Target, a bacterial PI-PLC Y-box domain-containing protein: MDFNKKLMFEYKNYKGEVSLRHVYPQGIRYGSTEWHPEEQWLLKAWDYAKGDYREFAMKDILEFM

Starting nanobody, numbered sequentially along its chain: QVQLVESGGGLVQAGGSLRLSCAASGNILSINIMGWYRQTPGSQRELVATIVNMDTNDAGNTNYVDSVKGRFTISGDNAKNTVYLQMSSLKPEDTAVYYCNLQQYPKDGDDTYNYWGQGTQVTVSS

Here is the predicted structure of the unmutated complex.
């Protein structure tokens, strides 16, 4: 994963809905969040559409574009 | 209810140019990703280009598949809820039905809403 360029990927949300996400990656960590209580690999990134930082469960990233 | 209407397709010789438009109407949320996909008979739709929030002012808001980089430009007009695809240096391989897509993201939560246009034919003759 190249942290020096934007990424676009298909992401499966908590309901199983697949949508495109367009982000600038900040880093990865192994841990948990309020939304993902089991420890797992998480991608922290700036979400261009939302205009905020978010963490994505890497297991739910289906395809990089 | 959301509707997407594509226009601007047609027949063009290789090396030529076309500009596609996609006008969105209905309840359009401010947080969205719009894009162009294309499809040939017997194949799956493939992504061509996307734009975040119909906003051209930040280059980080656009993305292209490698096969069209440098030849196609996606842009948006948020006030008109319209996105455009400027296609230049067209090749016979670009022949396809081009579909507009809108993915909307409510401000709160992680829901998504997905809409497709009817498509517009682009035919590039050799």
């Amino acid at each position: 994963m190249d942290f020096n360029k934007k990424l676009m990927f298909e992401y499966k949300n908590y309901k199983g809905e697949v949508s495109l996400r367009h982000v600038y990656p900040q880093g990865i960590r192994y841990g948990s969040t309020e939304w993902h209580p089991e420890e797992q690999w998480l991608l922290k990134a700036w979400d261009y559409a939302k205009g905020d930082y978010r963490e994505f469960a890497m297991k739910d990233i289906l395809e990089f574009m | 209810q959301v509707q997407l209407v594509e226009s601007g397709g047609g027949l063009v010789q290789a090396g030529g140019s076309l500009r596609l438009s996609c006008a969105a109407s209905g309840n359009i949320l401010s947080i969205n990703i719009m894009g162009w996909y294309r499809q040939t008979p017997g194949s799956q739709r493939e992504l061509v280009a996307t734009i975040v929030n119909m906003d051209t002012n930040d280059a980080g808001n656009t993305n292209y598949v490698d096969s069209v980089k440098g030849r196609f430009t996606i842009s948006g007009d948020n006030a008109k809820n319209t996105v455009y695809l400027q296609m230049s240096s067209l090749k016979p391989e670009d022949t396809a039905v081009y579909y507009c897509n809108l993915q909307q993201y409510p401000k709160d939560g992680d829901d998504t809403y997905n809409y497709w246009g009817q498509g517009t034919q682009v035919t590039v003759s050799s």

All structures and outcomes here were predicted by a model, and none was measured in a lab.

## Step 1: Y105→R, D111→T

In the binder's CDR3, Y105 lay against target S19 and R21 and hydrogen-bonded to the L20 backbone, while D111 formed a salt bridge with target K15. With both mutated, predicted affinity decreased. The model found no reliable pose. Losing the salt bridge and putting a positive charge beside target R21 may both have hurt.

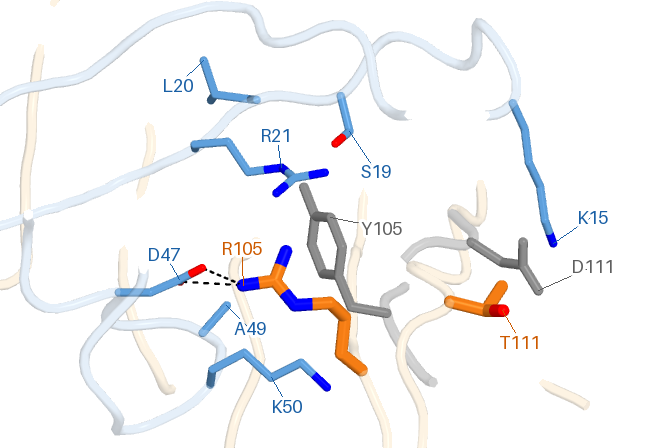
Y105→R and D111→T near target K15, S19 and R21, with old side chains gray, new ones orange and target residues blue. Each close-up shows one of several predicted models, with close polar atoms joined by dashes; a bond that most other predictions lack is treated as absent in the text.

## Step 2: I31→L, N53→L, D111→E

Binder I31, in CDR1, touched target A49 and K50, and N53, in CDR2, hydrogen-bonded to the A49 backbone. Binder D111 sat near target K15 and E17. The variant came out behind in the prediction. Its placement was uncertain, though leucine could not have kept asparagine's side-chain hydrogen bond.

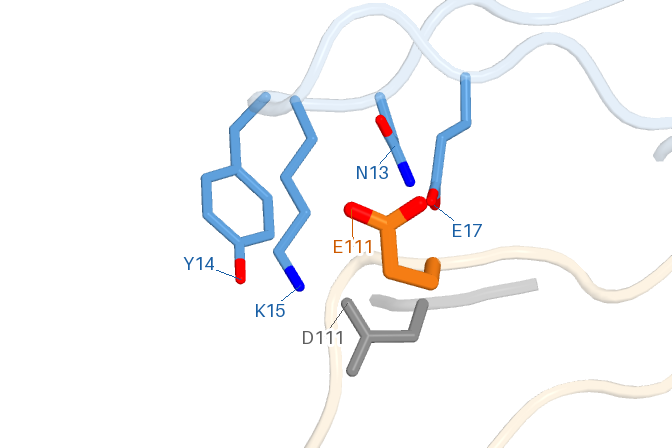
D111→E, overlaid on the earlier pose, near target K15 and E17.

## Step 3: I33→T, Q103→N, Y105→L

Binder I33 touched target L20, whose backbone hydrogen-bonded to binder Q103 and Y105. Computed binding went down, and no dependable pose emerged. The shorter asparagine and nonpolar leucine may have loosened the hold on that target strand.

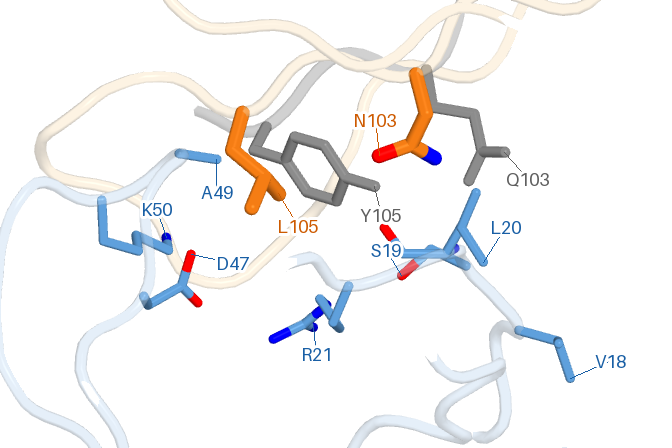
Y105→L and Q103→N beside target S19, L20 and R21.

## Step 4: I31→Y, V52→Y, Y105→S

Binder I31 rested on target A49 and K50, V52 on target H22, Y48 and A49, and Y105 along target S19 to R21. Predicted affinity increased greatly, and this became the working design.

The binder shifted. Y31 met target K50 and G51, while Y52 touched target K6 and Y48 and hydrogen-bonded to H22. S105 made a backbone-to-backbone hydrogen bond with target A49 and also bonded to R54. A small residue at 105 may have let CDR3 settle against the target loop while the tyrosines added surface, but no mutation was tested alone.

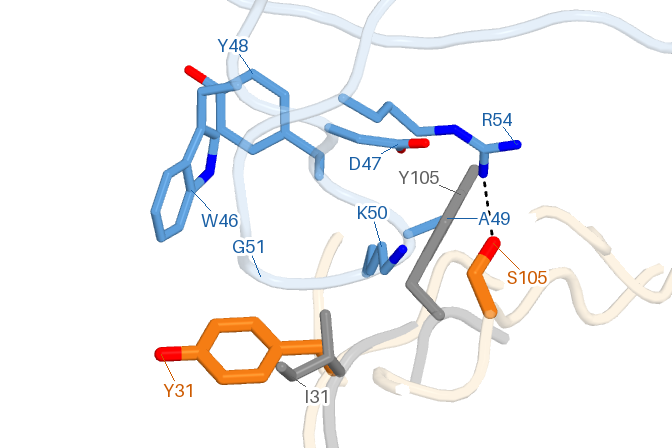
Y105→S and I31→Y near target A49, K50, G51 and R54, with the old binder overlaid on the new pose.

## Step 5: Y31→G, Q103→F

Binder Y31 covered target K50 and G51, and Q103 bonded to the target's L20 backbone and touched A49. The variant was far less likely to bind, by the model, and could not be placed reliably. Removing both the ring at 31 and the amide at 103 was a plausible cause.

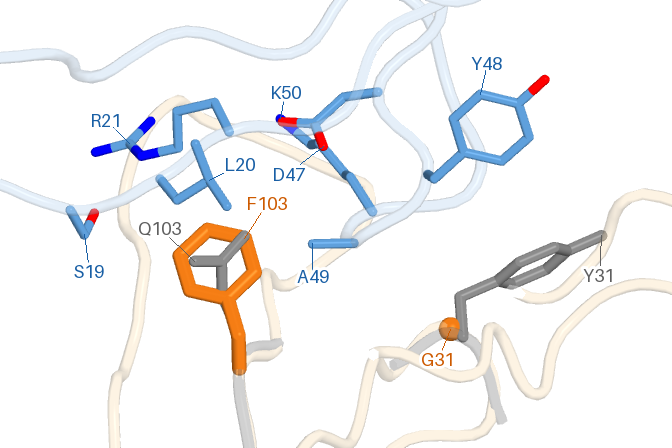
Q103→F and Y31→G, overlaid on the earlier pose, near target L20, A49 and K50.

## Step 6: I33→F, T50→R, G109→L

Binder I33 now sat against target H22, Y48 and A49, with T50 also on H22. The backbone of binder G109 bonded to target K50. The combination was computed to be strongly unfavorable. No clear pose resulted, but two larger side chains may have crowded target H22.

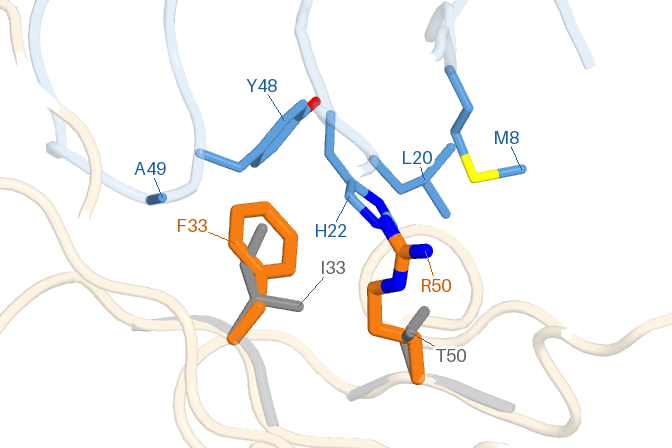
I33→F and T50→R, overlaid on the earlier pose, around target H22 and Y48.

## Step 7: Y31→N, Y52→V, S105→F

Binder Y31 contacted target K50 and G51, Y52 bonded to target H22, and S105 to target A49 and R54. Computed binding went down sharply.

The pose moved, leaving N31 on target A49, V52 on target H22, Y48 and A49, and F105 on target R21 and A49. The hydrogen bonds at 52 and 105 were gone. Restoring bulk at 105 and valine at 52 probably undid the fit reached in step 4.

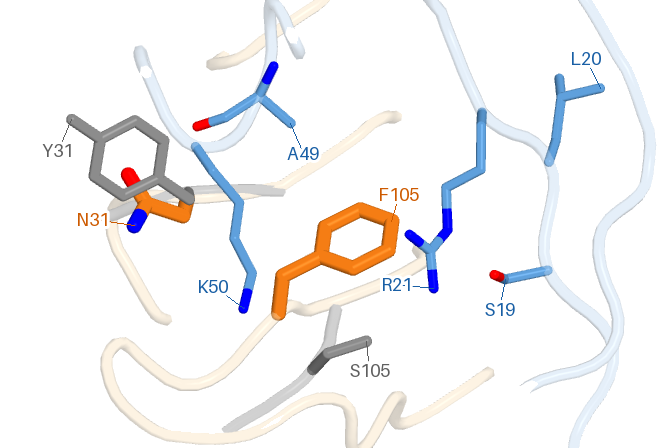
S105→F and Y31→N near target R21, A49 and K50, with the old binder overlaid on the new pose.

## Step 8: I33→M, S105→M, D111→L

Binder I33 touched target H22, Y48 and A49, S105 bonded to target A49 and R54, and D111 to target Y14. This variant came out far behind in the prediction, without a trustworthy pose. Two polar side chains were lost, and methionine may have been too long at 105.

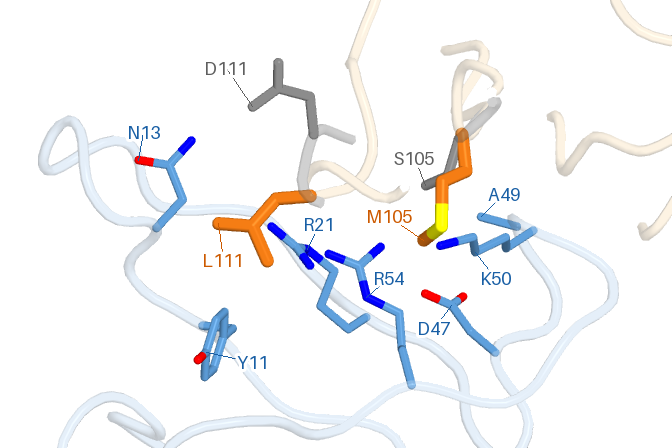
S105→M and D111→L, overlaid on the earlier pose, near target A49, K50 and R54.

## Step 9: I33→V, G109→S

Binder I33 lay against target H22, Y48 and A49, and the G109 backbone bonded to target K50. The pair was computed to be favorable and entered the working design.

V33 and S109 kept those contacts. Nearby, binder S105 traded its hydrogen bond to target R54 for one to K50, and binder K107 lost its backbone bond to K50. These small changes did not clearly explain the gain.

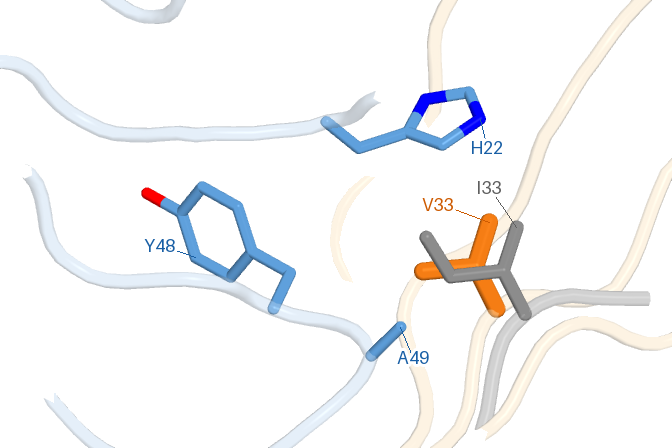
I33→V beside target H22, Y48 and A49.

## Step 10: Y31→I, Y52→A, T112→V

Binder Y31 touched target K50 and G51, Y52 engaged target H22 and Y48, and T112 leaned on target R21 and bonded to R54. Predicted affinity decreased steeply. The pose was unresolved, perhaps because two rings and three hydroxyls went at once.

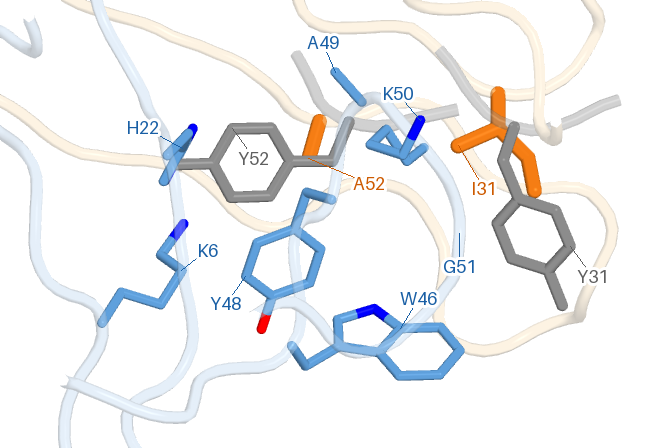
Y31→I and Y52→A near target H22, Y48, K50 and G51.

## Step 11: Y31→N, N114→S

Binder Y31 lay on target K50 and G51, whereas N114 only grazed target S19. By the model, the variant was less likely to bind.

N31 still reached K50 and G51, and S114 had no lasting contact. Binder L47 lost target L20, and Q103 lost target A49. Since 114 was peripheral, the missing ring at 31 was the likelier cause.

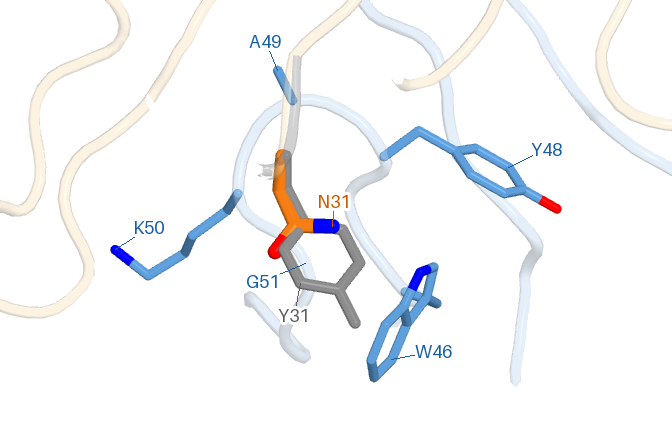
Y31→N beside target K50 and G51.

## Step 12: Y52→H, Q104→L, D111→L

Binder Y52 bonded to target H22 and touched Y48. Q104 only brushed target A49, as D111 did target Y14 and R54. Computed binding fell a long way, and the placement was unreliable. Histidine may have lacked tyrosine's reach, though either leucine could also have disturbed CDR3.

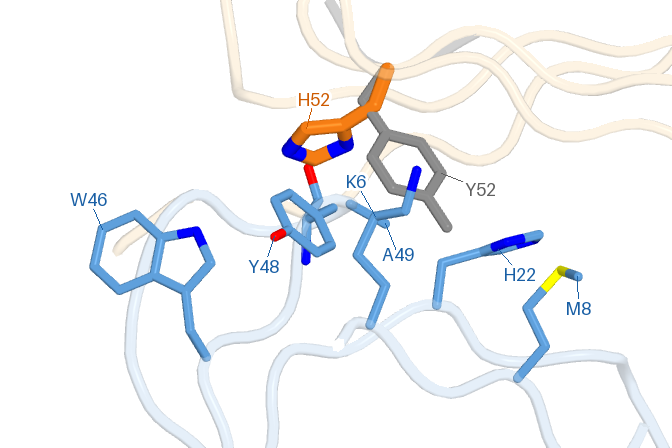
Y52→H, overlaid on the earlier pose, near target K6, H22 and Y48.

## Step 13: Q103→Y, K107→Y

Binder Q103 and K107 hydrogen-bonded to the target backbone at L20 and G51, respectively. The prediction put this variant far behind.

Y103 bonded to the backbone of target L20 and to H22, and the Y107 backbone bonded to target K50. Binder S105 switched from target K50 back to R54. These reasonable-looking contacts did not account for so large a loss.

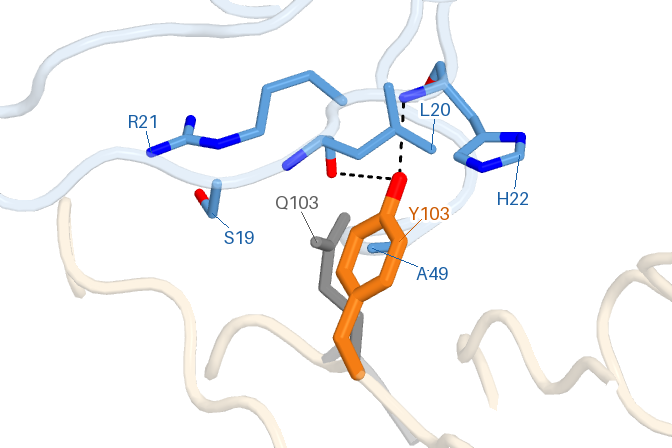
Q103→Y beside target L20, H22 and A49.

## Step 14: Y31→R, N32→T, D111→P

Binder Y31 rested on target K50 and G51. N32 made only glancing contact with target Y48 and A49, and D111 with target Y14 and R54. The set was computed to be highly unfavorable, with no settled pose. Target K50 may have repelled the arginine, and proline may have strained CDR3.

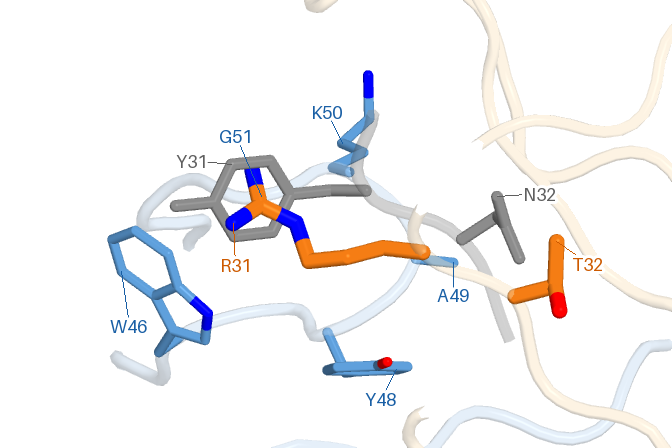
Y31→R and N32→T near target Y48, A49 and K50.

## Step 15: M34→F, T50→S, D110→Y

Binder M34 had no consistent target contact, T50 touched target H22, and D110 lay on target W35 with a backbone bond to R54. Computed binding went up, and all three mutations joined the working design.

Y110 kept the aspartate's contacts, added packing against target Y14 and hydrogen-bonded to H36. S50 gained a hydrogen bond to target H22, while F34 stayed off the interface. A ring at 110 plausibly suited its aromatic neighbors, although its effect was not isolated.

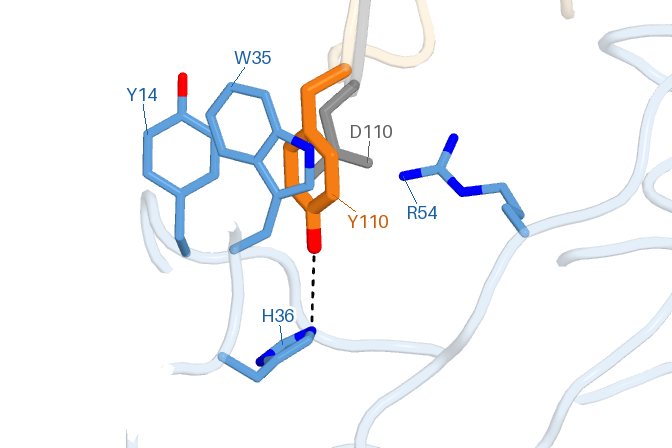
D110→Y among target Y14, W35, H36 and R54.

## Step 16: S50→T, S109→D

Binder S50 hydrogen-bonded to target H22, and the S109 backbone to target K50. Predicted affinity was essentially unchanged, and the working design kept both serines.

T50 touched H22 without the hydrogen bond, but binder Y52 regained its own bond to H22, perhaps compensating. D109 kept the backbone bond, which needed no particular side chain.

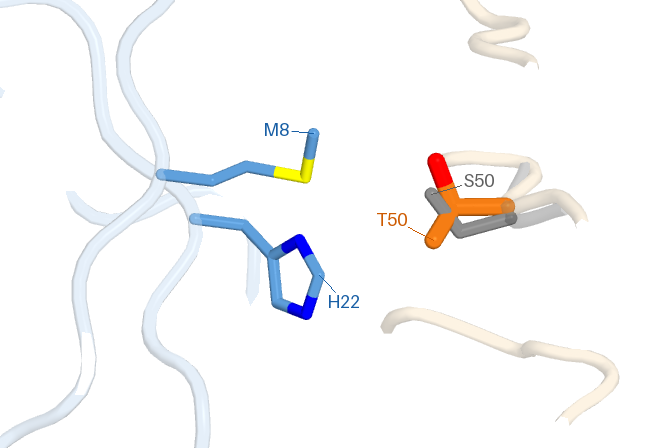
S50→T beside target M8 and H22.

## Step 17: Y31→G, P106→L, T112→A

Binder Y31 covered target K50 and G51, the P106 backbone bonded to K50, and T112 engaged target R21 and R54. The model judged binding much less likely and gave no firm pose. Lost packing and a more flexible CDR3 were both possible causes.

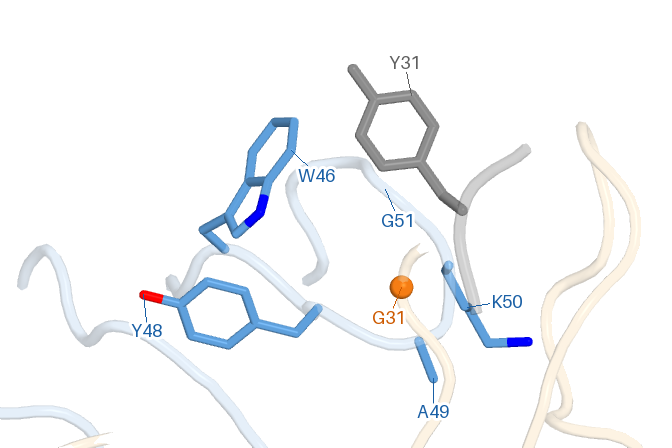
Y31→G near target A49, K50 and G51.

## The best design and what the predictions favored

The step 15 design was the best overall, far ahead of the start in the prediction. It carried I31→Y, I33→V, M34→F, T50→S, V52→Y, Y105→S, G109→S and D110→Y.

Final sequence: QVQLVESGGGLVQAGGSLRLSCAASGNILSYNVFGWYRQTPGSQRELVASIYNMDTNDAGNTNYVDSVKGRFTISGDNAKNTVYLQMSSLKPEDTAVYYCNLQQSPKDSYDTYNYWGQGTQVTVSS

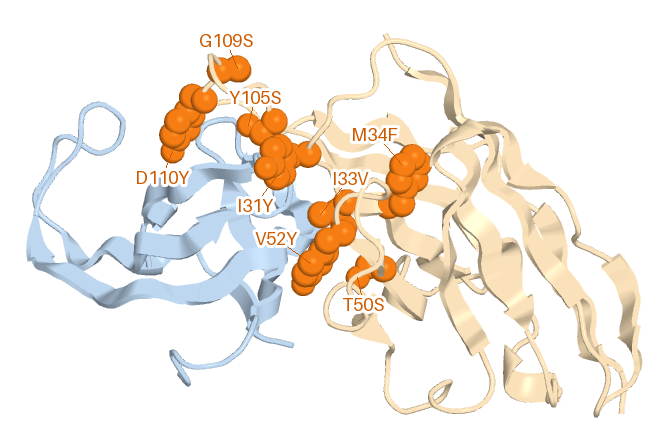
The final complex, with the target pale blue, the binder pale orange and side chains that differ from the start as orange spheres.

The predictions favored a binder that held the target's Y48 to G51 segment with tyrosine at 31, a small serine at 105 and hydrogen bonds from the CDR3 backbone. Around target H22, they favored tyrosine at 52, a compact branched residue at 33 and serine or threonine at 50. Binder Q103 bonded to the target's L20 backbone, Y110 met the aromatic patch of target Y14, W35 and H36, and T112 engaged target R21 and R54. Binder position 109 tolerated glycine, serine or aspartate.

The predictions disfavored replacing the tyrosines at 31 and 52, adding bulk at 33, 50, 103 or 105, and changing D111. Because every step combined mutations, these preferences were inferred from groups of changes.